Engineer: The target is a holin from Clostridiaceae, with this sequence: MDINALIENLGFPIACVLALGWYINKKDQDSKEERIREREDDKQDKERLFQEITYNRDVNEKLLKTNQEVSETNRILVKDFTDKVDSIDTKVDKILEKVGV

The starting minibinder is: SEQEERAREFERLAAENRVLYEEAAAKLEEFQRLLQEAEDEARRGSDPPTLAVIDSLVSEIGRLKSEVRAAAVQITQNQAQMNALL

Predicted complex (target, then binder):
Amino acid sequence: MDINALIENLGFPIACVLALGWYINKKDQDSKEERIREREDDKQDKERLFQEITYNRDVNEKLLKTNQEVSETNRILVKDFTDKVDSIDTKVDKILEKVGV
Amino acid sequence: SEQEERAREFERLAAENRVLYEEAAAKLEEFQRLLQEAEDEARRGSDPPTLAVIDSLVSEIGRLKSEVRAAAVQITQNQAQMNALL
């Protein structure tokens, strides 16, 4: 576009309108490119979030399953220890009877 | 990371309970040995030196009993904390 010929033949106001039109179109193109970039970033964020949700679900399921097994084992172990400890008094009393105390 | 912190704390409590179990089991085995020694000493008689040995063995058995009960309480408390993490 020959700016000097346009100014000389069409006047400065008409050249300014064309330059503003060109500038507005450039800004519209820049805005469209920014929106495309934002959509791609959103897609990547959603994929990351899905991977994290799936990982956290898998960890939580393993913790629940492991806790069910460990909890039952610990309950049995504590009962066994308690039963053995309670029997100690009886065994000590028998020893003391043997010696007349 | 919150899930990772919960999993680490769960594993820490589970590992502590394994140690508490192993230590309590070892103390119960020592109880059997001390009880047998006290029974053997009781067969030797009722003279003052023999009764002093038996009294010492019974006192040590009492200490082991208290330690095993403390471990059982701690295992139960740790399991409650593990349940709360879920």

Analyst: All structures and binding effects here are computed, not measured, and could be mistaken.

Engineer: The first trial is Y21L/G62E. On the binder's first helix, Y21 packs against target L77 and F81; on its second, G62 has no steady contact. Is the variant predicted to bind more strongly than the starting design?

Analyst: No, equivalently, so the start remains the current lead. L21 keeps both contacts, suggesting that the aromatic ring is dispensable. E62 puts a negative charge near target D89, and binder V68 loses target F81, though opposing effects could cancel.

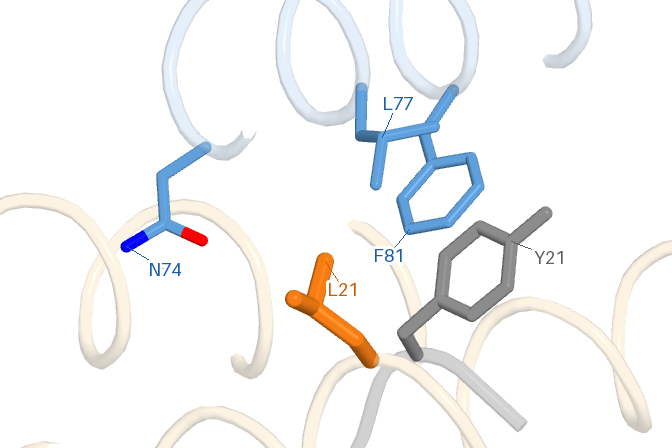
Y21L beside target N74, L77 and F81, with the old side chain gray, the new one orange and target residues blue. Each close-up shows one of several predicted models, with close polar atoms joined by dashes; some don't hold up in repeat predictions, and the text doesn't count them.

Engineer: Next is L51Y/L86Y. Binder L51, on the second helix, touches target V99, and the terminal L86 rests on target L63, L64 and N67. Should this bind worse than the current lead?

Analyst: Yes, the prediction is worse, with no reliable placement on the target. Tyrosine may be too bulky at either end of the interface.

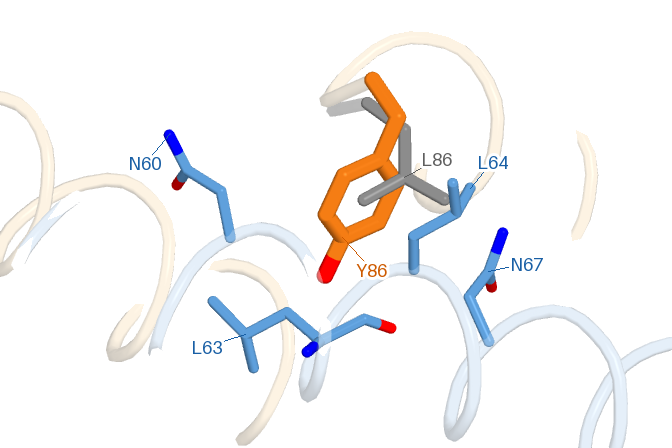
L86Y with target N60, L63, L64 and N67.

Engineer: In F10Y/K65R, binder F10 starts against target L63, T66 and N67, while binder K65 touches target V85 and forms a salt bridge with D89. Is the predicted bin stronger, weaker or no change?

Analyst: No change, so neither is kept. R65 preserves the charge and both contacts. Y10 hydrogen-bonds to target N67 but leaves L63 and T66, and binder A7 also loses L63. The new bond may merely offset lost packing.

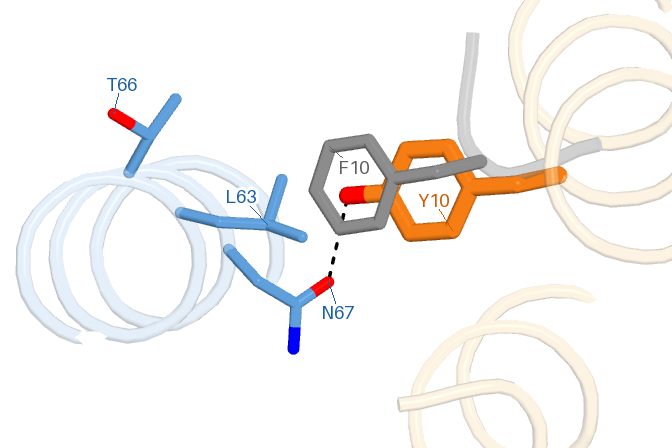
F10Y with target L63, T66 and N67.

Engineer: What about A7K/Q79N? Binder A7 sits against target L63, and binder Q79 hydrogen-bonds to target N67 and N74 while touching S71. Is this a downgrade?

Analyst: Yes, a large predicted downgrade, without a dependable pose. Asparagine may be too short to bridge both target amides, and lysine brings bulk and charge to a nonpolar contact. Either could be responsible.

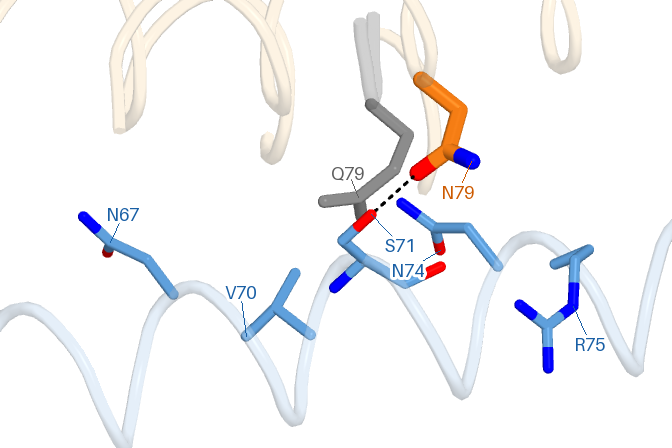
Q79N with target N67, V70, S71, N74 and R75.

Engineer: Now take Q3M/N83R. Binder Q3 touches target N56, and binder N83 hydrogen-bonds to target N67. Does this make a better or a worse binder?

Analyst: A worse one, by prediction, and its position is uncertain. Both substitutions remove an amide facing a target asparagine, so poorer polar pairing is a plausible cause.

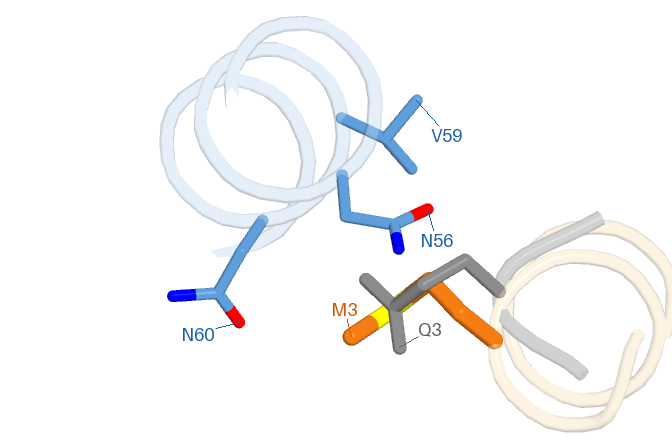
Q3M with target N56, V59 and N60.

Engineer: R6N/I54M changes binder R6, which grazes target N60, and binder I54, which grazes target I95 and V99. Does it bind less or more avidly?

Analyst: Less avidly, in the model. N6 makes no lasting contact. M54 packs against target V99, but binder L51 loses that residue, so methionine may simply displace an existing partner.

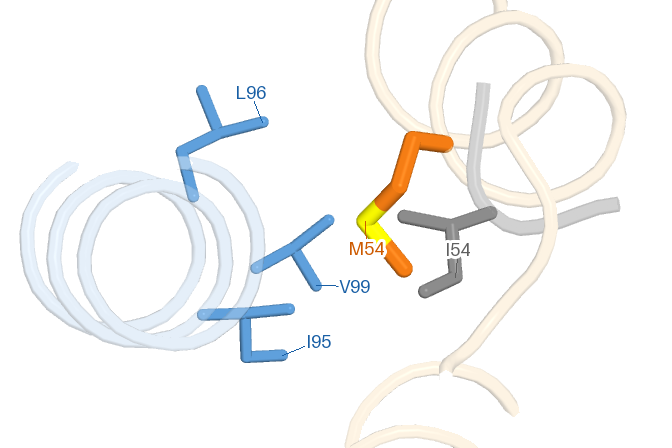
I54M with target I95, L96 and V99.

Engineer: Then comes A38S/R69M. Binder A38 brushes target I95, while binder R69 lies against target V85 and forms a salt bridge with D86. Is this a stronger binder?

Analyst: No, it is predicted to be weaker. Neither new residue holds a contact. Binder E4 gains packing and a hydrogen bond with target Y55, and binder Q32 reaches target I88. However, binder E39, L51 and V58 lose target I95, V99 and V92, respectively, and loosening that hydrophobic stretch may outweigh the gains.

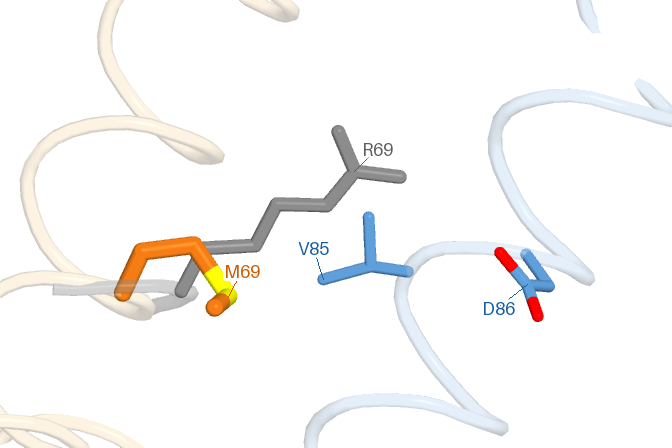
R69M with target V85 and D86.

Engineer: L35D/E39M alters the binder's first helix, where L35 packs against target K91 and I95, and E39 against I95. Should it bind worse?

Analyst: Yes, it is expected to, and no trustworthy pose emerges. Aspartate is short, charged and poor at supporting a helix, making it the likelier culprit beside I95, but M39 is not tested separately.

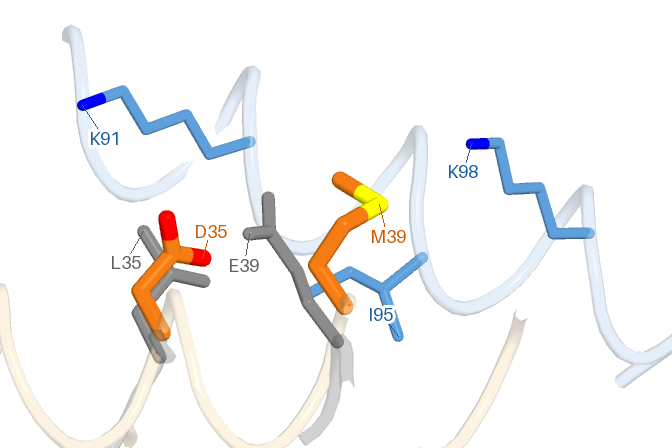
L35D/E39M with target K91, I95 and K98.

Engineer: For E4R/L51Q, binder E4 only skims target Y55, and binder L51 covers target V99. Which bin does it fall into: stronger, weaker or no change?

Analyst: Weaker, as computed. Neither replacement keeps a steady contact. Binder Q3 gains a hydrogen bond to target N60, while binder A7 loses target L63. Polar glutamine probably suits V99 less than leucine does, though the charge reversal may also matter.

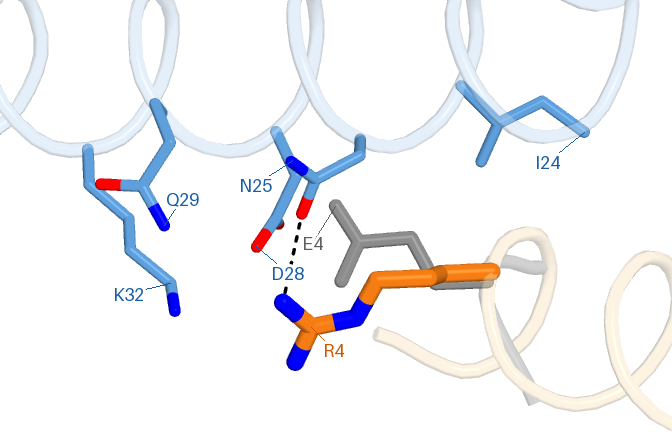
E4R with target I24, N25, D28, Q29 and K32, the old binder overlaid on the new pose.

Engineer: Consider A42Q/R69S. Binder A42 lies at the fringe of target I95 and V99, and binder R69 engages target V85 and D86. Does this count as a downgrade?

Analyst: Yes, a predicted downgrade. Neither new side chain stays in contact, and binder V68 slips off target V85. Serine may leave that valine too exposed, although Q42 could contribute.

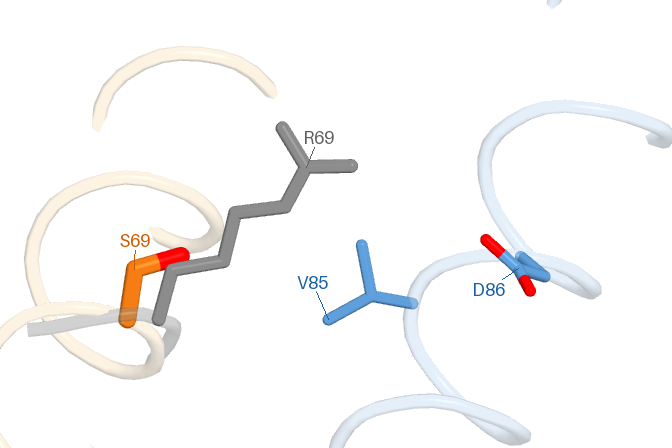
R69S with target V85 and D86.

Engineer: With F10M/A24L, binder F10 initially spans target L63, T66 and N67, and binder A24 meets target F81. Is the result a better or a worse binder?

Analyst: The prediction is a worse binder, with no convincing placement. Methionine lacks the ring's broad face, and leucine may crowd F81 where alanine fits. Staying hydrophobic seems insufficient without the matching shape.

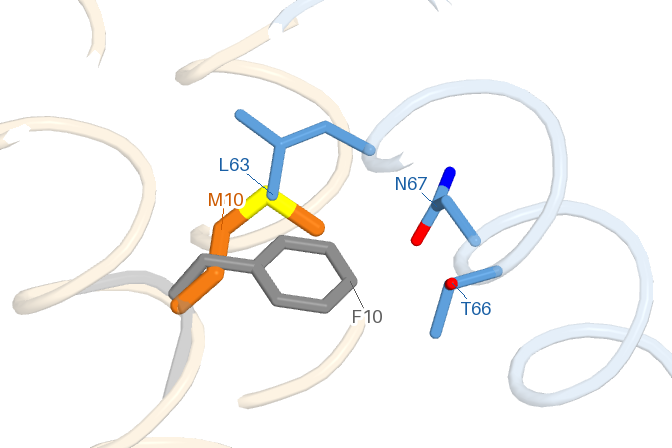
F10M with target L63, T66 and N67, the variant overlaid on the earlier design's pose.

Engineer: L51R/I54T replaces binder L51, against target V99, and binder I54, lightly touching target I95 and V99. Is binding less or more avid?

Analyst: It is modelled as less avid, and the pose is unresolved. Both substitutions bring polarity to a greasy patch. Tyrosine, glutamine and arginine at binder position 51 all accompany setbacks, hinting at a preference for leucine, though none comes alone.

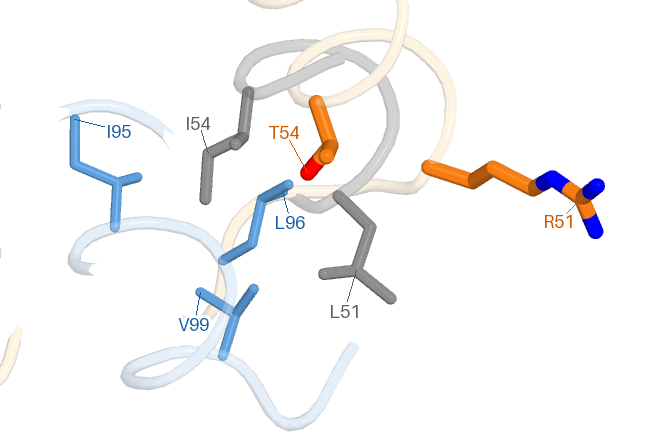
L51R/I54T with target I95, L96 and V99, the variant overlaid on the earlier design's pose.

Engineer: In R69K/Q79F, the original binder R69 contacts target V85 and D86, and binder Q79 bonds to target N67 and N74 beside S71. Is the variant stronger?

Analyst: No, it is predicted to be far weaker, with no settled pose. Lysine retains the charge, whereas phenylalanine cannot make glutamine's hydrogen bonds. Both of the steepest drops so far involve replacing Q79, which suggests that it matters without proving it.

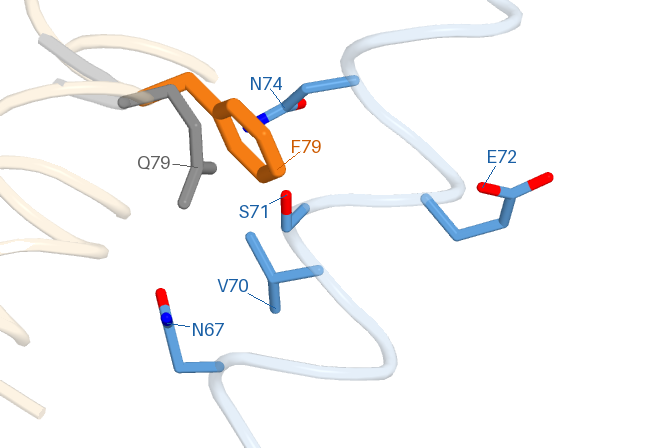
Q79F with target N67, V70, S71, E72 and N74, the variant overlaid on the earlier design's pose.

Engineer: Next is R69L/L86V. Binder R69 again starts on target V85 and D86, and binder L86 on target L63, L64 and N67. Should this bind worse?

Analyst: No, it is predicted to bind better and becomes the current lead, carrying both substitutions forward. Binder L69 keeps target V85 without the salt bridge, and binder V86 keeps all three partners. Leucine may cover V85 in a way that methionine and serine do not, or the compact terminal valine may fit better. The contacts alone do not explain the gain.

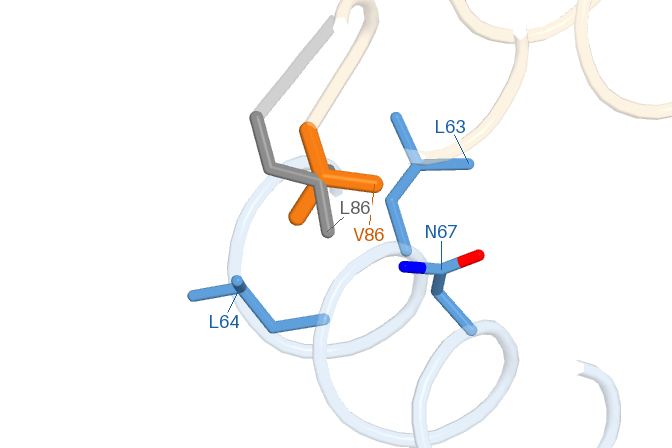
L86V with target L63, L64 and N67.

Engineer: On that lead comes G62H/L69R. Binder G62 has no regular partner, and binder L69 rests on target V85. Stronger, weaker or no change?

Analyst: No predicted change, so the current lead stays. H62 just grazes target D89 and V92. R69 keeps target V85 and restores the D86 salt bridge, while binder A72 loses target V78. This hints that binder V86 contributes to the earlier gain, though H62 clouds the comparison.

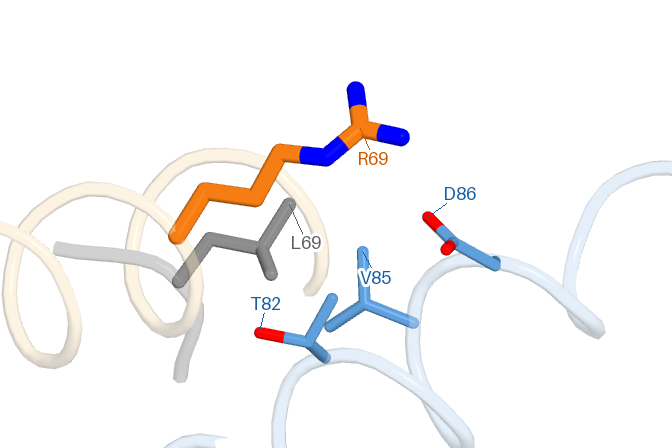
L69R with target T82, V85 and D86.

Engineer: Now Y21I/F31L. Binder Y21 packs against target L77 and F81, and binder F31 against target I88. Is this a downgrade from the current lead?

Analyst: No, it is a predicted upgrade, and both are kept. I21 retains target L77 but gives up F81, and L31 retains I88. Smaller aliphatic side chains may let the helices nest more comfortably, but neither substitution can be credited alone.

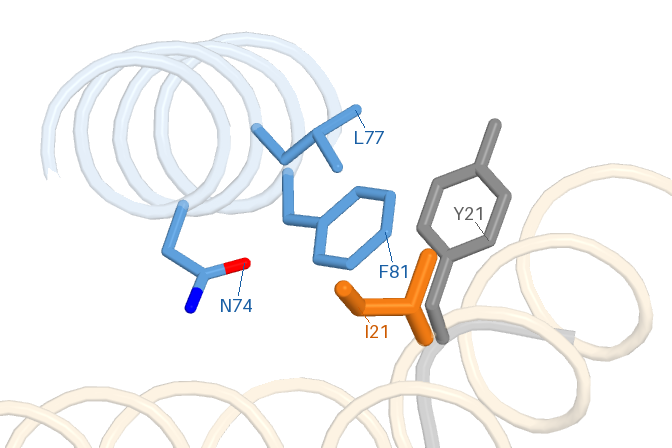
Y21I with target N74, L77 and F81.

Engineer: Which design is best overall?

Analyst: The one with Y21I/F31L/R69L/L86V, predicted to bind far better than the start, with a confidently modelled interface: SEQEERAREFERLAAENRVLIEEAAAKLEELQRLLQEAEDEARRGSDPPTLAVIDSLVSEIGRLKSEVLAAAVQITQNQAQMNALV

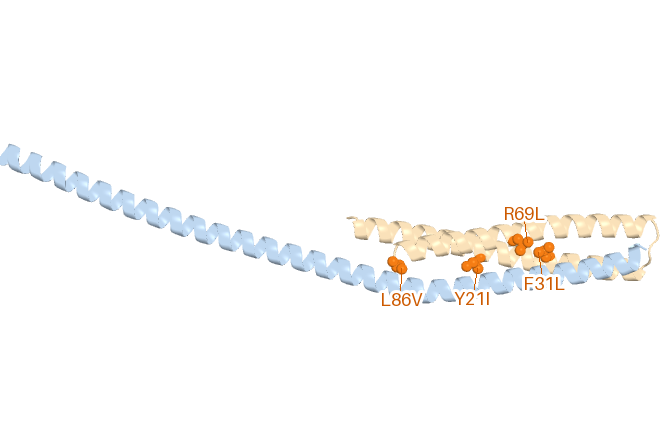
The final complex, with the target pale blue, the binder pale orange and side chains that differ from the start as orange spheres.

Engineer: What does this target want from a binder?

Analyst: The predictions favor closely fitted nonpolar side chains along its helical face. Binder A7, F10 and V86 gather around target L63, and binder I21, A24, L28 and L31 follow target L77, F81 and I88. On the second helix, binder I75 meets target V78, V68 and L69 meet V85, V58 and I61 meet V92, and L51 meets V99.

They also favor keeping binder Q79 and N83 as amides facing target N67, with Q79 also reaching N74. Binder Q3 and E4 hydrogen-bond to target N60 and Y55. Lysine or arginine at binder position 65 pairs with target D89, while the salt bridge to D86 appears optional.

They disfavor replacing Q79, adding bulk at binder positions 7, 24 and 86, and putting polar residues at 35 and 51. Because the substitutions come in pairs, each of these preferences remains an inference.